# Design review: a nanobody against Butyrivibrio inorganic pyrophosphatase

The target was inorganic pyrophosphatase from an unclassified Butyrivibrio.

Target sequence: MRKEHRDPDYSDIIGKLVNCKMDRPLGSTHPRFPQMVYPVNYGYVEGIFAGDGAEQDIYLLGINEPVEEYFGRVVAVYHRLNDNEDKWIVVPDGYEITEKEILDQISFQERFFEGELYM

Starting nanobody, numbered sequentially along the chain: QVQLVESGGGLVQAGGSLRLSCAASGSISLIYYMGWYRQAPGKERELVAAILTENGAIYYADSVKGRFTISRDNAKNTVYLQMNSLKPEDTAVYYCAAELKRTGKEYWGQGTQVTVSS

All structures and binding outcomes here were computed, and none came from an experiment.

## L52I+Y59W

The predicted affinity of L52I+Y59W showed no real departure from the parent sequence, at this point the starting nanobody. Both original CDR2 side chains lay against target F33, as did their replacements, and I52 also reached target M36. Elsewhere, binder Y32 picked up target F33, while binder E54 lost its salt bridge to target K87. These changes may have offset one another, and the pair was not kept.

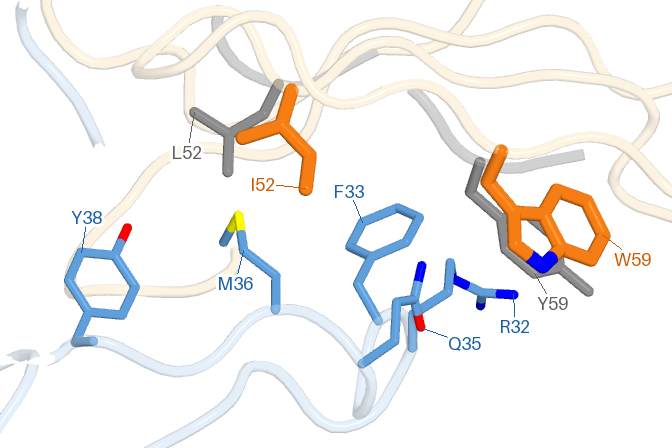
L52I+Y59W near target F33 and M36, with old side chains in gray, new ones in orange and target residues in blue. Only one of the repeated predictions is pictured each time, with dashes for its possible hydrogen bonds; the description keeps to bonds found in a majority of the models.

## I51S

I51S appeared inconsequential for predicted binding. The CDR2 isoleucine had only grazed target F33, so there was probably little to lose, although serine made no lasting contact. Binder Y32 gained packing against target F33, and binder Y37 against target R32. The parent sequence stayed as it was.

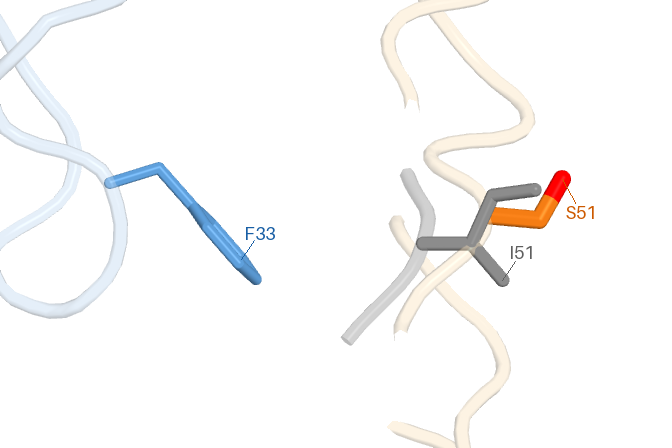
Close-up of I51S with target F33.

## R102Q

Relative to the parent sequence, R102Q greatly weakened the modelled association and was dropped. This CDR3 arginine had rested against target D23 and Y44 and formed salt bridges with target D23 and D57. With glutamine, the nanobody could not be placed reliably. A shorter, neutral side chain cannot form those ion pairs, which likely explained the loss.

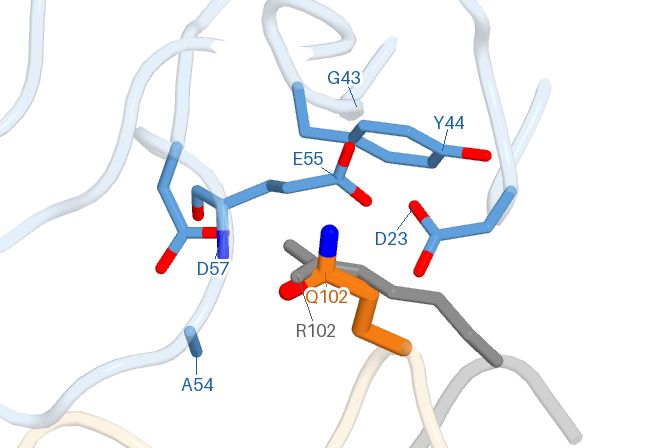
R102Q among target D23, Y44, E55 and D57.

## Y33E

The computed call on Y33E was worse, and it was not kept. In CDR1, the tyrosine had lain against target H30, R32 and F33 and hydrogen-bonded to R32. Glutamate could in principle pair with that arginine, but no dependable binding arrangement emerged. One possible cause was the cost of partly burying a charge beside the ring of target F33.

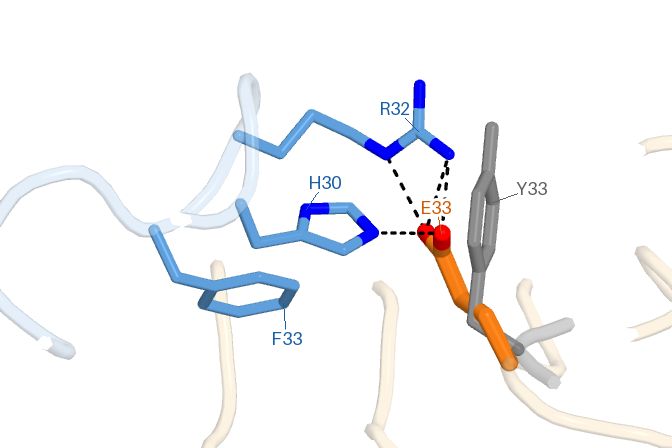
Y33E beside target H30, R32 and F33.

## A50M+T53I

Predicted affinity for A50M+T53I declined from that of the parent sequence, which was retained. Binder A50 had sat against target F33, while binder T53 only brushed target F113. The candidate's placement was too uncertain to show new contacts. Methionine may have crowded a space suited to alanine, but neither CDR2 mutation was tested alone.

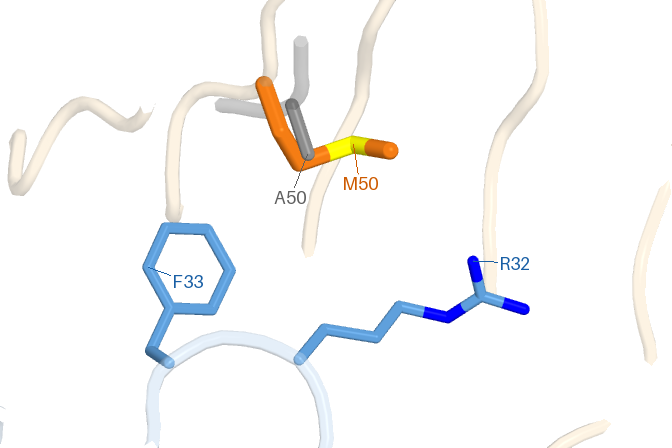
A50M with target R32 and F33.

## E54G

E54G appeared highly detrimental to predicted binding and was discarded. The CDR2 glutamate had packed against and hydrogen-bonded to target Y42, formed a salt bridge with target K87 and made a backbone hydrogen bond to target R80. Glycine left the complex without a trustworthy model. Although the acidic target residues D57 and E85 were close by, the glutamate's favorable contacts seemed to outweigh any repulsion. Glycine may also have loosened the loop.

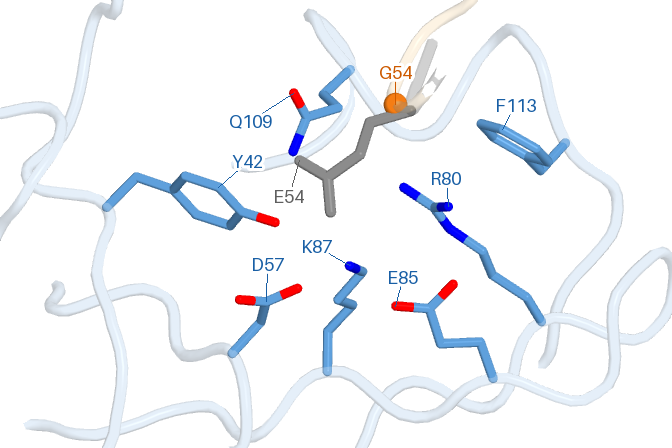
E54G laid onto the parent sequence's pose, with target Y42, D57, R80, E85 and K87.

## S29N

Relative to the parent sequence, S29N did not appreciably alter the modelled association. The CDR1 serine had touched target D52, and asparagine kept that contact while adding a hydrogen bond to its backbone. Target F33 meanwhile gained binder A57 as a neighbor but lost binder A50 and Y59. The extra bond brought no net benefit, and the mutation was left behind.

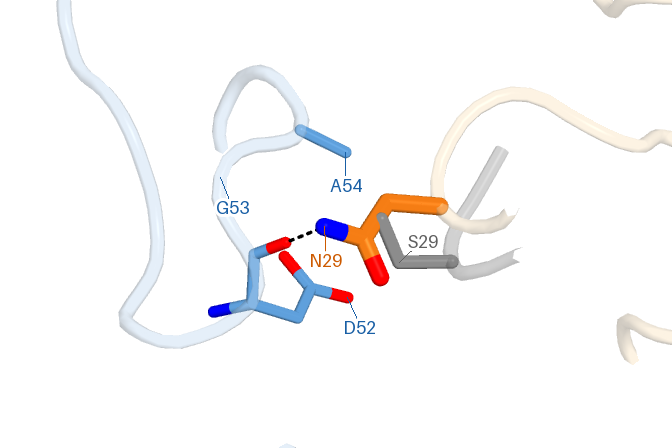
S29N beside target D52, G53 and A54.

## E99D

For E99D, the computed call was far worse, so glutamate stayed. In CDR3, E99 had leaned on target H30 and hydrogen-bonded to it, whereas the aspartate candidate had no reliable placement. Aspartate keeps the charge but is shorter by a methylene group, suggesting that reach mattered here and negative charge alone was insufficient.

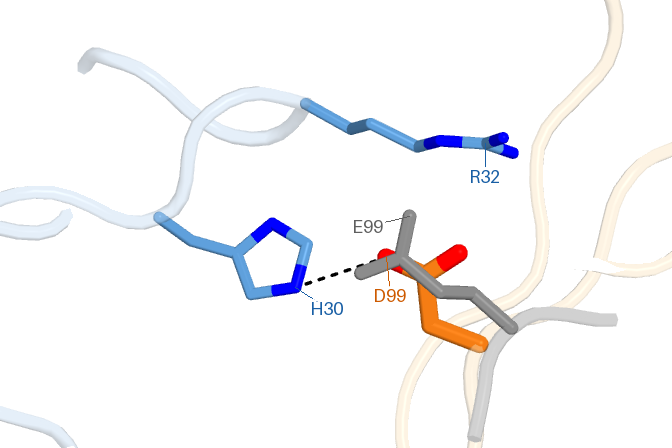
E99D with target H30 and R32.

## T53I+G56Y

The predicted affinity of T53I+G56Y was a large improvement over the parent sequence. Binder G56 had made no lasting contact, but tyrosine reached target F112, offering an aromatic partner to this helix residue. Isoleucine at binder position 53 only skimmed target F113, as threonine had. Binder E54 gained a salt bridge to target R80, and binder A57 met target M36. Target R32 lost its contacts with binder Y33 and its hydrogen bond with binder Y37.

The new aromatic contact was a plausible source of the gain, though this candidate could not separate the mutations. Both were carried forward in the new parent sequence.

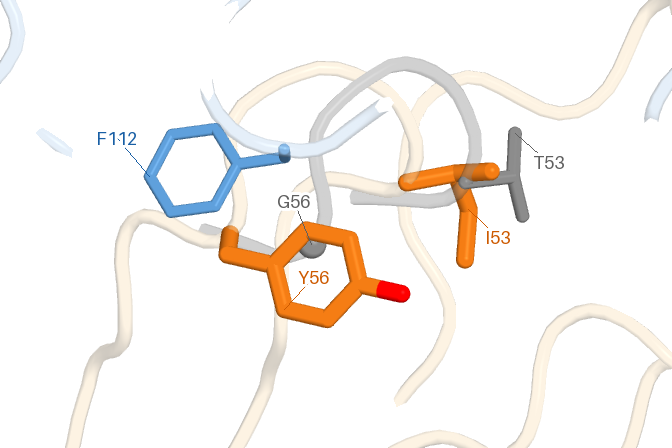
T53I+G56Y with target F112.

## E54Y

E54Y appeared severely detrimental to predicted binding and was rejected. In the new parent sequence, the glutamate formed salt bridges with target R80 and K87, hydrogen-bonded to target Y42 and lay against target Q109. With tyrosine, the binding arrangement became uncertain. Since both glycine and a large aromatic residue fared badly, this site probably depended on a well-placed carboxylate.

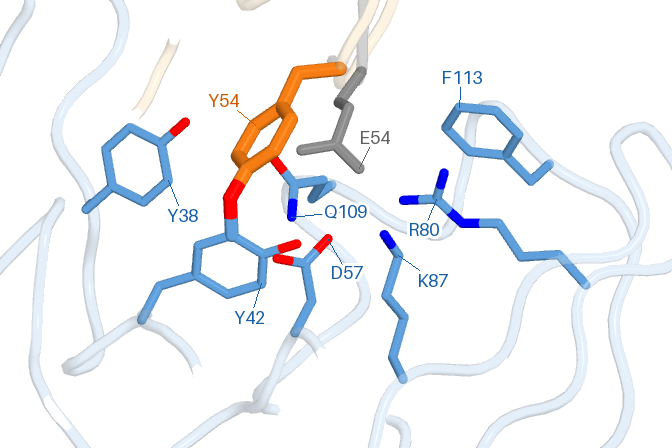
E54Y among target Y42, R80, K87 and Q109.

## S29N on the T53I+G56Y background

Relative to the updated parent sequence, S29N left the modelled association about the same. Serine now already hydrogen-bonded to target D52. Asparagine did likewise and added packing there, while binder Y33 regained contact with target R32. Either small polar side chain seemed adequate, and serine was retained.

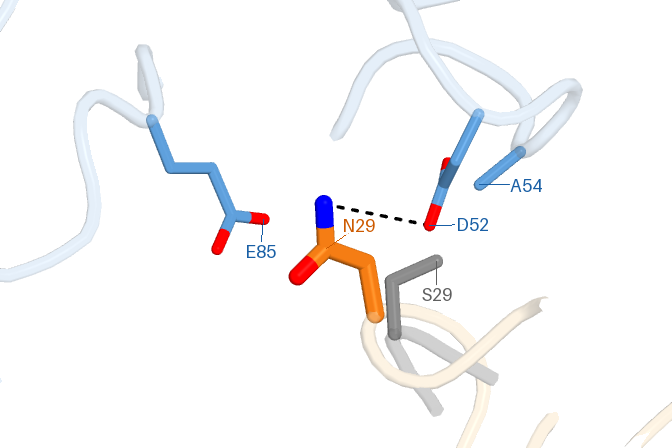
S29N with target D52, A54 and E85.

## Y33N

The computed call on Y33N was better, and it entered the parent sequence. Tyrosine had contacted target H30 and F33, whereas asparagine kept only F33. Target R32 recovered its hydrogen bond with binder Y37 and gained a salt bridge with binder E99. Farther away, the binder's framework residue N74 hydrogen-bonded to the backbone of target F112.

A smaller, neutral side chain may have let target R32 settle among its partners. This also suggested that the decline with Y33E reflected glutamate's charge or shape more than the missing ring, although the backgrounds differed.

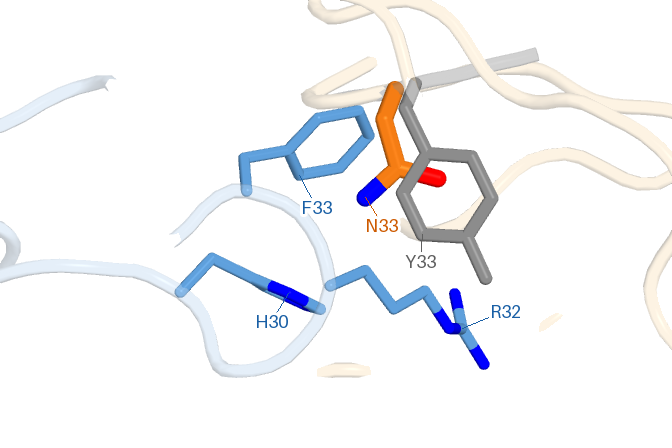
Y33N beside target H30, R32 and F33.

## E99T+R102L

Predicted affinity for E99T+R102L fell steeply from that of the parent sequence, and the pair was dropped. Binder E99 had held a hydrogen bond to target H30 and a salt bridge to target R32. Binder R102 had paired with target D23 and D57, rested against target Y44 and hydrogen-bonded to the backbone of target E55. No credible placement survived the removal of both CDR3 charges. Their shares of the loss were unresolved, but each position had already been sensitive on its own.

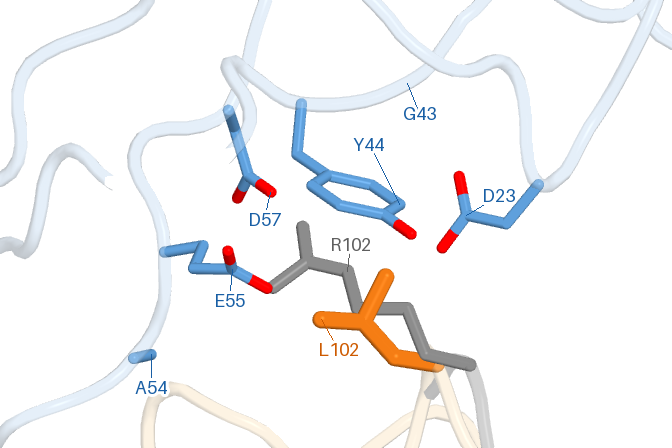
R102L laid onto the parent sequence's pose, with target D23, Y44, E55 and D57.

## Y56G

Y56G appeared detrimental to predicted binding, so tyrosine stayed. Returning to glycine removed the packing against target F112. The hydrogen bond from binder N74 to that residue's backbone also disappeared, as did the backbone hydrogen bond from binder S29 to target D52. Because binder I53 remained, this reversion isolated a contribution from Y56, while leaving the value of T53I unsettled.

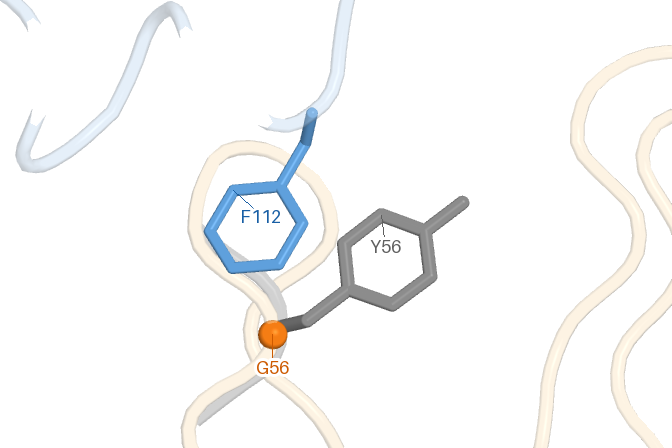
Close-up of Y56G with target F112.

## S27N+I51F

Relative to the parent sequence, S27N+I51F sharply weakened the modelled association and was set aside. Binder position 27 lost its faint contact with target D52, and position 51 remained at the fringe of target F33. Hydrogen bonds were lost from binder S29, N55 and N74 to target D52, Y38 and F112, respectively. In exchange, binder S29 and N55 gained packing against target D52 and F112, and binder E54 hydrogen-bonded to target Q109.

The mutated residues' own contacts did not explain so large a decline. A shift in loop shape was possible, but could not be assigned to either mutation.

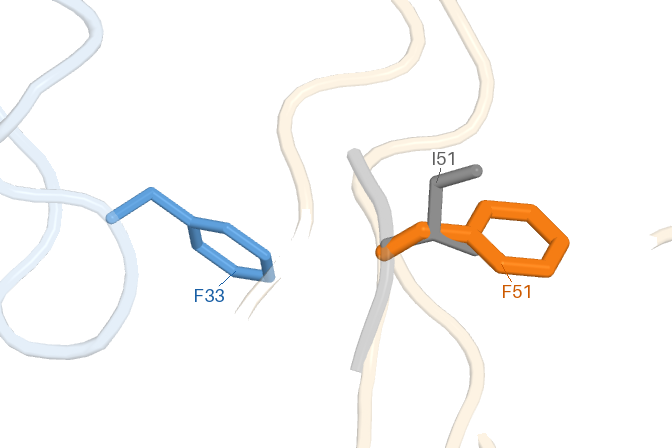
Close-up of I51F with target F33.

## L30I

For L30I, the computed call was no real difference. Both isomers sat against target A54, and no other contacts changed. This small hydrophobic contact in CDR1 seemed indifferent to where the side chain branched, and leucine was kept.

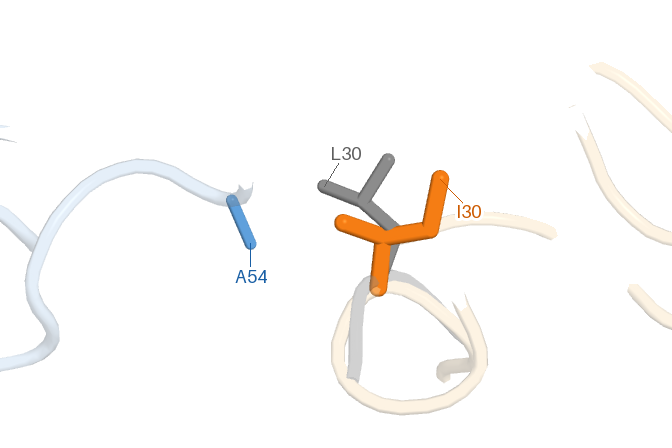
L30I beside target A54.

## I28N

The predicted affinity of I28N stayed level with the parent sequence. Isoleucine and asparagine each made only glancing contact with target D52, which probably explained why a change from hydrophobic to polar mattered so little. The mutation was not adopted.

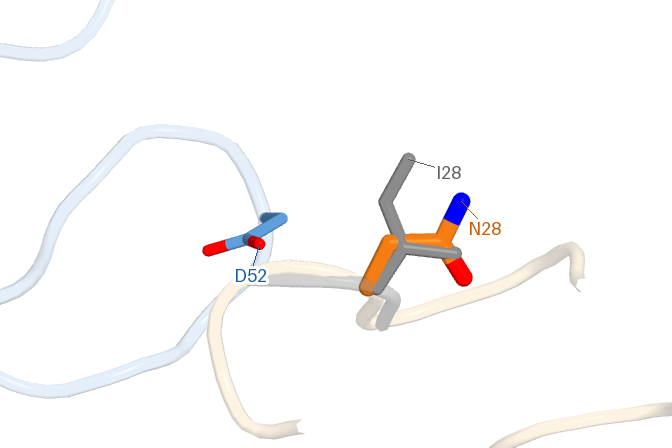
I28N beside target D52.

## L52I

L52I appeared beneficial to predicted binding and was kept. Both leucine and isoleucine lay against target F33 and M36. Binder Y32 lost a hydrogen bond to target R24, and binder A57 lost contact with target F33, so the contacts did not account for the gain. The beta-branched side chain may have fitted the surface more closely. The same mutation had brought no advantage alongside Y59W, and either that partner or the earlier background could have made the difference.

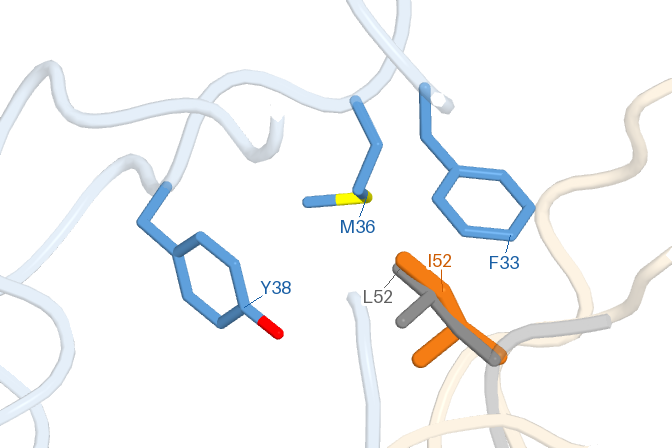
L52I with target F33, M36 and Y38.

## Y33N+L52I+T53I+G56Y

The best design overall carried Y33N+L52I+T53I+G56Y. It was predicted to bind far better than the starting nanobody, and its interface was modelled with confidence.

Final sequence: QVQLVESGGGLVQAGGSLRLSCAASGSISLIYNMGWYRQAPGKERELVAAIIIENYAIYYADSVKGRFTISRDNAKNTVYLQMNSLKPEDTAVYYCAAELKRTGKEYWGQGTQVTVSS

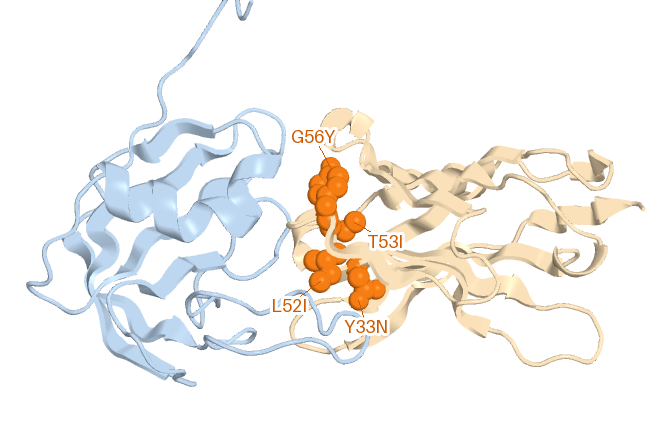
The whole final complex, with the target in pale blue, the binder in pale orange and side chains that differ from the start as orange spheres.

## What the predictions favored against this target

The predictions favored preserving the binder's charged anchors. Position 54 called for glutamate to engage target Y42, R80 and K87. Position 99 called for glutamate's full reach toward target H30 and R32, and position 102 for arginine against target D23, Y44 and D57. Every candidate that altered one of these fared far worse, even the conservative E99D.

Around the anchors, the models favored an aromatic tyrosine at binder position 56 against target F112, isoleucine at 52 against target F33 and M36, and a compact, neutral asparagine at 33, which in the final complex touched target F33 and hydrogen-bonded to target R32. Binder I53 was carried along without a demonstrated benefit of its own. Binder positions 28, 29 and 30 tolerated the mutations tried but gained nothing from them.

Besides changes to the anchors, the predictions argued against glutamate at binder position 33 and glycine at 56. They also suggested caution with added bulk at binder positions 50 and 51, near target F33, although that evidence came only from paired mutations.